Designing a nanobody against a YodC family protein

A phenylalanine on one strand of the target, a YodC family protein from Enterobacteriaceae, stood out at the site where the starting nanobody sat, with binder side chains gathered around its ring. All structures and all shifts in binding described here were computed, and none was checked by experiment.

Target sequence: MSNNSGGLRFKVGDIVYLVSGGPSMSVAEQVRDFKAERGWYYTGHYKCQWFSGKKLDHGVFPEESLTSTPPKP

Starting binder: QVQLVESGGGLVQAGGSLRLSCAASGFTSDDRYVHWYRQAPGKEREWVAAIDMDDGYTHYADSVKGRFTISRDNAKNTVYLQMNSLKPEDTAVYYCNVIELLEVHRARSYWGQGTQVTVSS

Predicted complex (target, then binder):
Amino acid sequence: MSNNSGGLRFKVGDIVYLVSGGPSMSVAEQVRDFKAERGWYYTGHYKCQWFSGKKLDHGVFPEESLTSTPPKP
Amino acid sequence: QVQLVESGGGLVQAGGSLRLSCAASGFTSDDRYVHWYRQAPGKEREWVAAIDMDDGYTHYADSVKGRFTISRDNAKNTVYLQMNSLKPEDTAVYYCNVIELLEVHRARSYWGQGTQVTVSS
Repeated sequence: MSNNSGGLRFKVGDIVYLVSGGPSMSVAEQVRDFKAERGWYYTGHYKCQWFSGKKLDHGVFPEESLTSTPPKP
Repeated sequence: QVQLVESGGGLVQAGGSLRLSCAASGFTSDDRYVHWYRQAPGKEREWVAAIDMDDGYTHYADSVKGRFTISRDNAKNTVYLQMNSLKPEDTAVYYCNVIELLEVHRARSYWGQGTQVTVSS
């Protein structure tokens, strides 16, 4: 029962960008995983979504790949 | 000035239905997407559904597929979330989030105040 996302850099609903460039994305999930010795924990990865034509594409990215500031074109 | 108001929440028995509304106006761009999110007490916010305001394409989280339908009425600047076959685990505050895409590779994000949905067993 870990619901503490206060230490996480990004929250569900935030607008983020890949540091390498690309579209505006919405954070859809702060990714968790499970280890027997630790229980559930946040991995530092985020599921992000964006519209690509008529599709809602998604990807899972590490925190280090993301920024809240639009990259230069 | 952008204004965004959610409504339609309430108390309903399991198996029942509710329709949420998100009335949103004052945007300077026609290129908008609308998401619904929800947050139950003690839990992290969860994405529920999305709609492209231009062509009406819809997308849903697995937990709500087949039960919830997102739709829009552009004449009224309103997005709806029809929630059917409601379960106690759908109990949450539901938030409308409008993403306005701007011409300079930027997005603005707007949030409503939230509307409470309570599903009793």

Residues are numbered sequentially along each chain, not by an antibody scheme. The phenylalanine, target F51, met the binder's CDR1 and CDR2 loops. The binder's framework lay against target V12, G13, Q30, Q49 and L56, while CDR3 reached target I15 and P70. Each candidate was built on the best design so far and compared with it, and only improvements were carried forward.

The first candidate made the change H35→K in CDR1, where the histidine grazed target S26 and F51. With lysine in place, the binder was predicted to fall far short of the starting design. No reliable pose emerged, though one plausible cause was the cost of bringing a charged amine near a nonpolar ring.

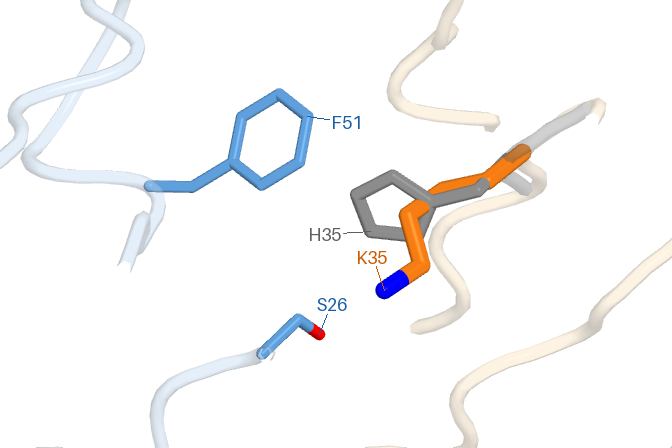
H35→K, overlaid on the earlier pose near target S26 and F51, with the old side chain gray, the new one orange and target residues blue. Here and below, any dashes link polar atoms that lie close in one sampled model; only those that persist from model to model count as bonds in the text.

Y33→R, also in CDR1, replaced a tyrosine that rested against target F51. In the model, this change strongly disfavored binding. The binder could not be placed with confidence, suggesting that a flexible, charged side chain was a poor substitute for one aromatic ring against another.

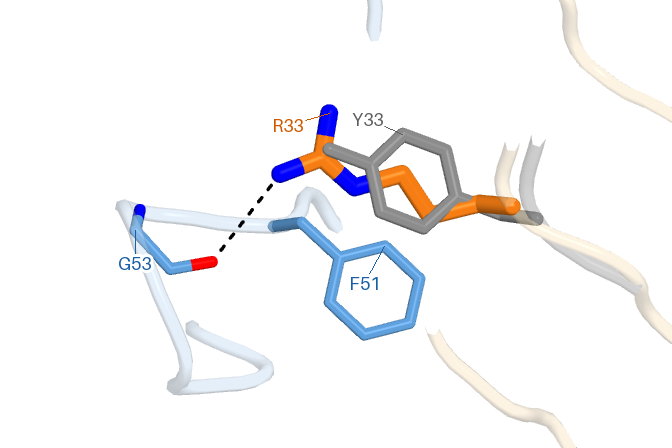
Y33→R beside target F51 and G53.

In CDR3, V104→Y altered a valine that had no lasting contact with the target. When modeled, it appeared to enhance binding, and it was kept. The tyrosine lay against target P73, binder H105 gained a contact with target P23 and a backbone-to-backbone hydrogen bond with target S24, and binder R106 reached target P71. Aromatic rings stack well on proline, and this pairing may have steadied the neighboring stretch of CDR3.

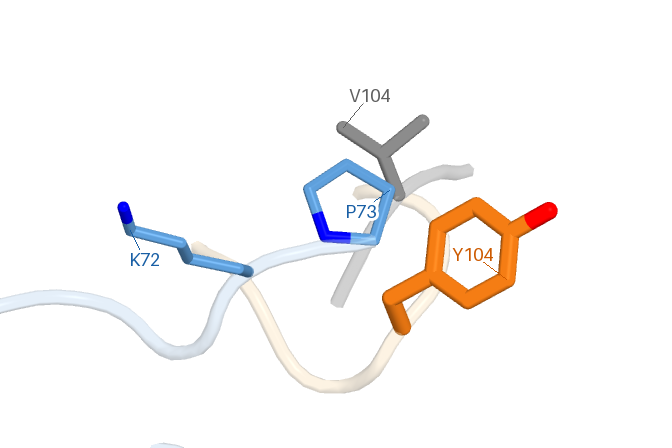
V104→Y beside target K72 and P73.

I99→V shortened a CDR3 side chain that leaned on target I15. The computed verdict was better, and V99 joined Y104 in the best design so far. Valine still met I15, while binder H105 lost its hydrogen bond to target S24. The smaller hydrophobic group may have fitted more comfortably, but the contacts did not explain the gain.

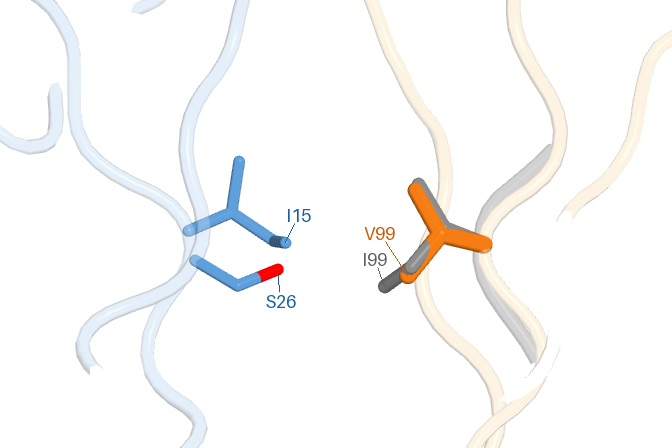
I99→V beside target I15 and S26.

The next candidate carried Y57→R in CDR2, where the tyrosine lay along target K54. Its predicted binding was far weaker than that of the best design so far. Arginine still touched K54 and hydrogen-bonded to its backbone, but binder W47 lost contact with target A28. Placing a positive charge beside a lysine probably cost more than the hydrogen bond returned.

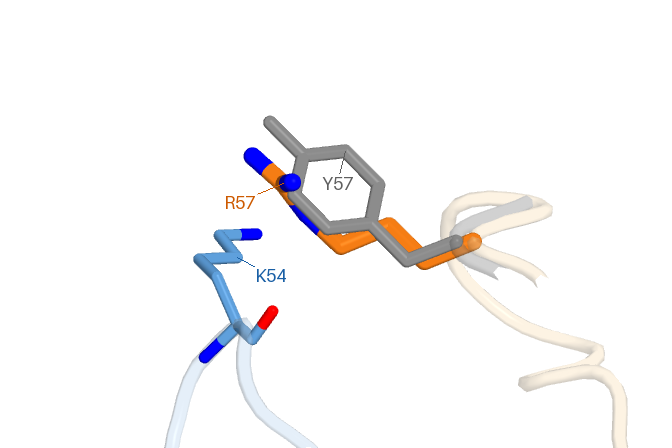
Y57→R beside target K54.

Y33→E put an acid in place of the tyrosine covering target F51. Following this change, the binder was expected to bind far more weakly, and it had no dependable pose. Since both charges had fared badly here, the likely problem was the exchange of a ring for a group that prefers water.

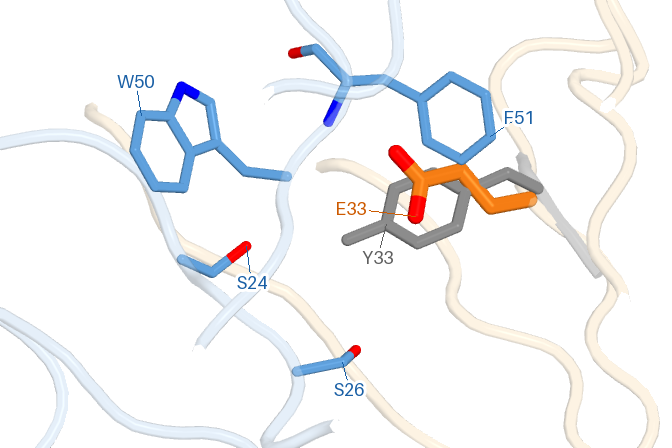
Y33→E, overlaid on the earlier pose near target S24, S26, W50 and F51.

Another candidate combined Y33→D with R106→P and S109→R in CDR3. Binder Y33 had touched target F51, and binder S109 target I15, while R106 had run along target P70, P71 and P73 and hydrogen-bonded to the P71 backbone. With these changes in place, the binder was predicted to underperform the best design so far by a wide margin. Its placement was uncertain, and the loss could not be assigned to any one change.

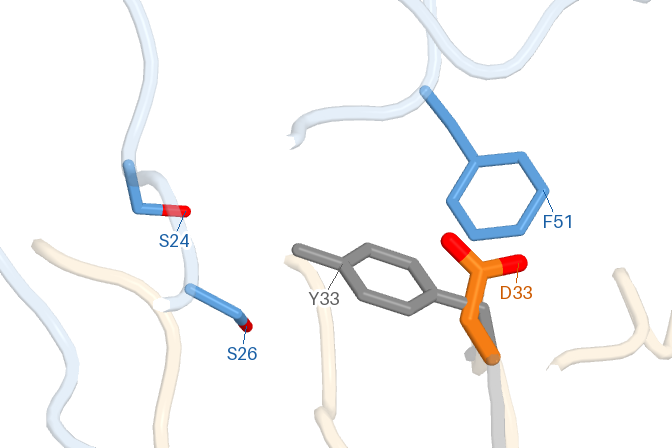
Y33→D, overlaid on the earlier pose near target S24, S26 and F51.

D55→T in CDR2 came with L101→R and R106→Y in CDR3. The aspartate had brushed target G53 and K54, the leucine had brushed target S24, and the arginine had spanned the target's proline-rich tail. Together the changes disfavored binding in the model. T55 made no steady contact, R101 skimmed target S24 and F51, Y106 held only target P70, and binder H105 left target P23. Poorer coverage of the prolines may have contributed, although the effects could not be separated.

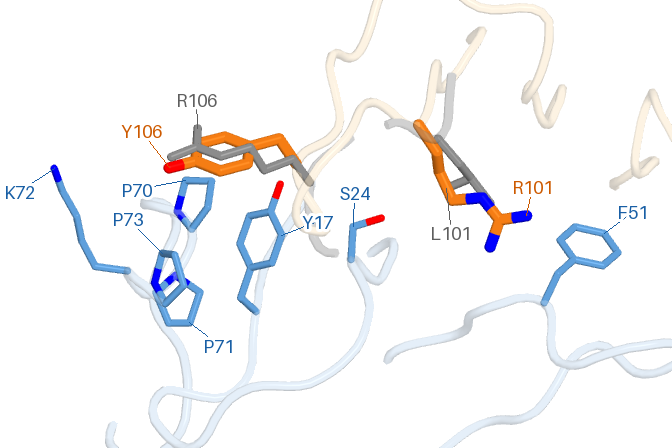
R106→Y and L101→R among target Y17, S24, F51 and P70 to P73.

R106→V changed only that arginine, with its contacts to target P70, P71 and P73. Modeled alone, it appeared to impair binding. Valine reached just P70, the hydrogen bond to P71 disappeared, and binder W47 parted from target A28. A short, branched side chain seemed less able to follow the tail.

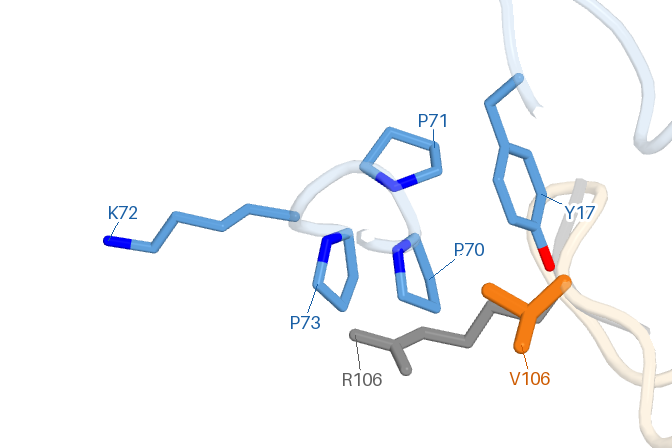
R106→V beside target Y17 and P70 to P73.

Y33→D was then made by itself, removing the ring that met target F51. The predicted verdict was far worse, with no trustworthy pose. This change was thus enough to cause a large loss without its earlier companions, presumably because a small carboxylate offered F51 little nonpolar surface.

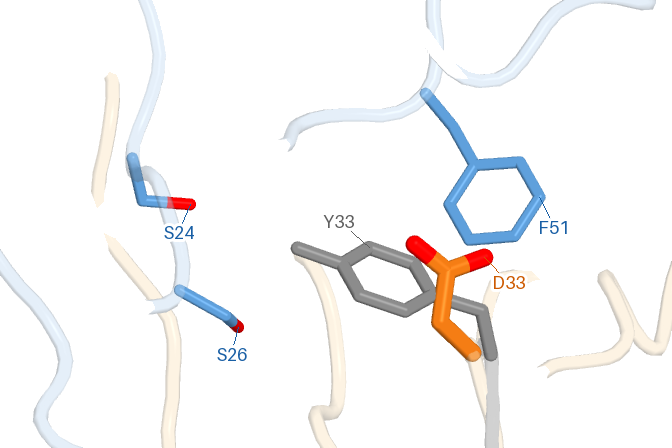
Y33→D, overlaid on the earlier pose beside target S24, S26 and F51.

The next candidate joined I51→G and D55→E in CDR2 with R106→S. Binder I51 had only grazed target F51, D55 had grazed target G53 and K54, and R106 had lain along the tail prolines. Its computed binding was about level with that of the best design so far, and it was not kept. G51 remained marginal, E55 settled against target K54, and S106 lightly touched target Y17, S24, P70 and P71. Binder H105 regained its backbone hydrogen bond with target S24, while binder D52 left target F51. Gains may have offset losses, so the arginine was not indispensable in every setting.

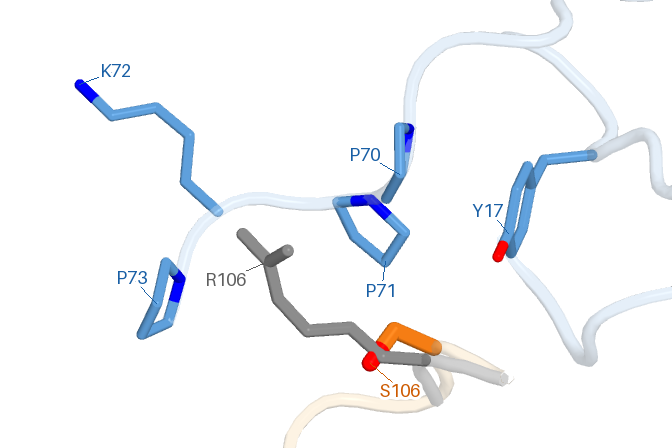
R106→S beside target Y17 and P70 to P73.

S109→D replaced a small CDR3 residue tucked against target I15. After this change, the binder was predicted to bind far more weakly. No convincing pose was found, but a carboxylate pressed against isoleucine would probably shed water without gaining a polar partner.

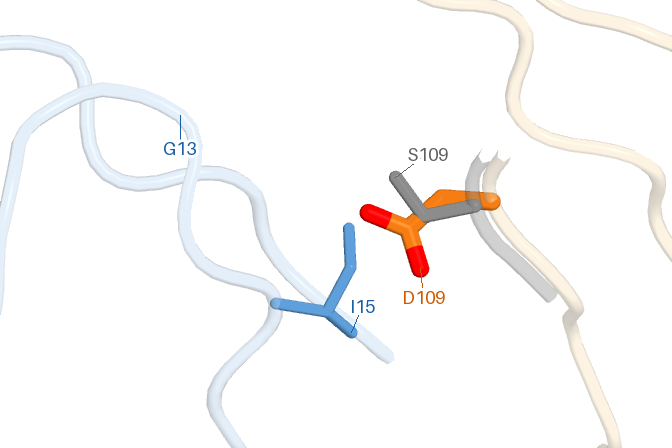
S109→D, overlaid on the earlier pose near target G13 and I15.

I51→L, D55→S and L101→I altered binder residues that had lightly touched target F51, the G53 and K54 pair, and S24, respectively. With these in place, the binder was predicted to outperform the best design so far, and all three were carried forward. L51 and I101 stayed marginal, S55 had no steady contact, and framework E44 regained its starting contact with target Q30. Subtle shifts in loop shape were a possible cause, but the local contacts explained little and no single change could be credited.

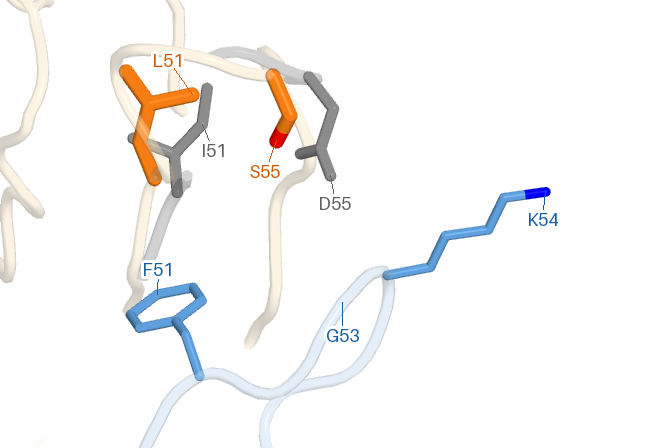
D55→S and I51→L near target F51, G53 and K54.

Y33→E was repeated on this new background, where the tyrosine still rested on target F51. It again strongly disfavored binding in the model and left the pose unresolved. The changes elsewhere had apparently not relieved the dependence on that ring.

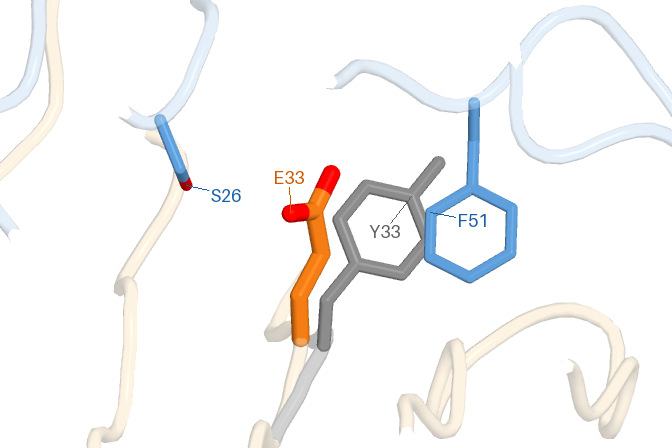
Y33→E beside target S26 and F51.

D52→N removed the charge from a CDR2 residue lying against target F51. When modeled, it appeared to impair binding. Asparagine kept the F51 contact and added a hydrogen bond to the backbone of target G53, while binder E44 lost target Q30. The local contacts did not explain the decline, and an extra hydrogen bond was no guarantee of improvement.

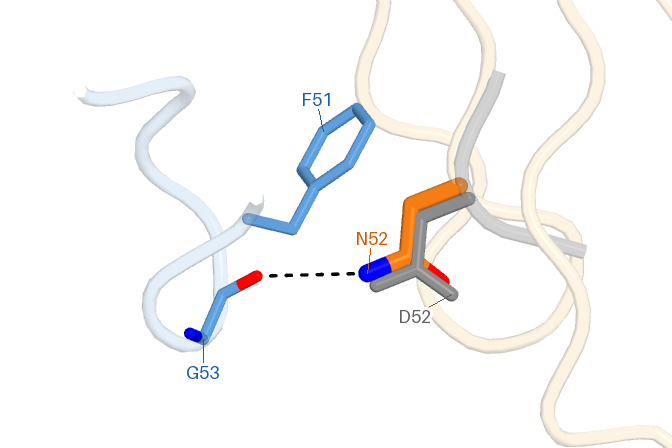
D52→N beside target F51 and G53.

D52→P replaced the same aspartate beside target F51. The computed verdict was worse. Proline also touched F51, and binder E44 again lost target Q30. Both replacements may have shifted how the binder sat, which suggested that aspartate helped to shape CDR2.

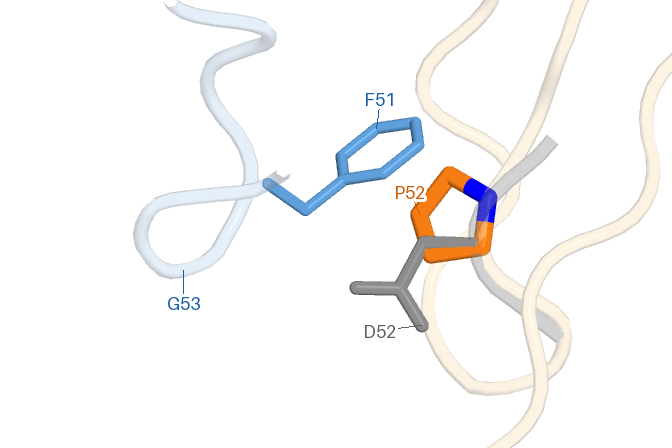
D52→P beside target F51 and G53.

A further candidate carried S109→R alone, at the serine next to target I15. Its predicted binding was far weaker than that of the best design so far, and it could not be reliably positioned. As with aspartate, a larger, charged group probably did not suit this close, nonpolar contact.

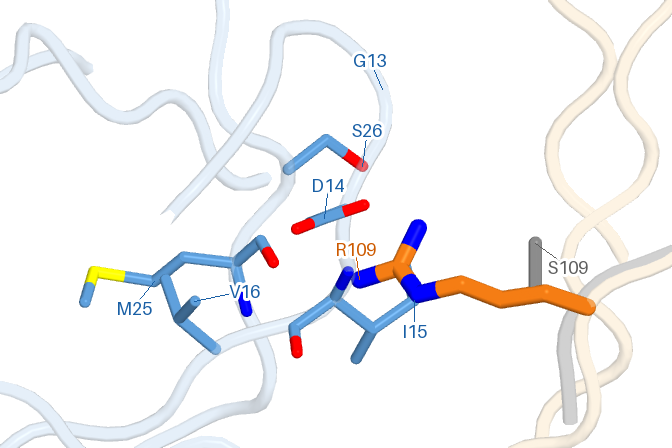
S109→R, overlaid on the earlier pose near target G13 to V16, M25 and S26.

Y33→T, Y104→G and R106→P replaced binder residues that by then touched target F51, P73 and P71, respectively. Following these changes, the binder was expected to bind far more weakly. T33 still met F51, G104 had no steady contact, P106 met target P70, and binder E44 lost target Q30. Removing both aromatic rings plausibly mattered, but each change's share was unknown.

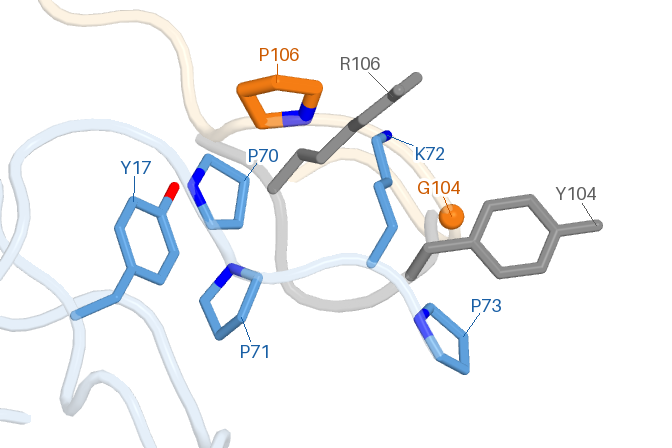
R106→P and Y104→G near target Y17 and P70 to P73.

L51→A trimmed the binder leucine that only skimmed target F51. With alanine in place, the binder roughly matched the best design so far in the prediction, so leucine stayed. Alanine made the same faint contact, suggesting that side-chain size mattered little here.

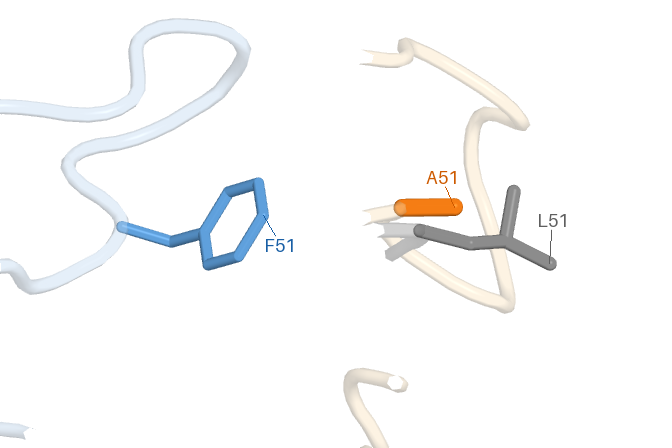
Binder L51→A beside target F51.

The best design overall carried I51→L, D55→S, I99→V, L101→I and V104→Y. It was predicted to bind far better than the start, although confidence in its modeled interface was only moderate.

Final binder: QVQLVESGGGLVQAGGSLRLSCAASGFTSDDRYVHWYRQAPGKEREWVAALDMDSGYTHYADSVKGRFTISRDNAKNTVYLQMNSLKPEDTAVYYCNVVEILEYHRARSYWGQGTQVTVSS

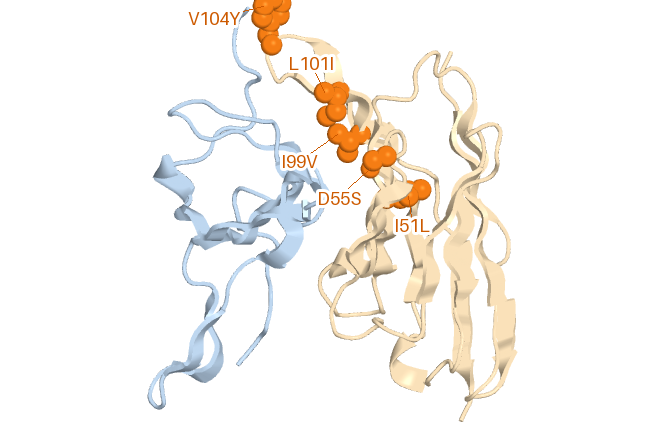
The final complex, with the target pale blue, the binder pale orange and side chains that differ from the start as orange spheres.

Taken together, the predictions favored a binder that covered this target's rings and nonpolar side chains. They favored tyrosine at binder position 33 against target F51, at 104 against target P73, and at 57 along target K54. Against target I15 they preferred compact, uncharged residues, namely binder V99 and S109. Binder H35 and D52 were best left alone, and arginine at 106 suited the proline-rich tail better than valine, although serine was tolerated in one combination. Binder position 51 was permissive. Framework Y37, R45, W47 and W111, along with A50 and H59 in CDR2, also formed the interface but were never varied. Above all, the predictions argued against a charge of either sign at binder positions 33 and 109, lysine at 35 and arginine at 57.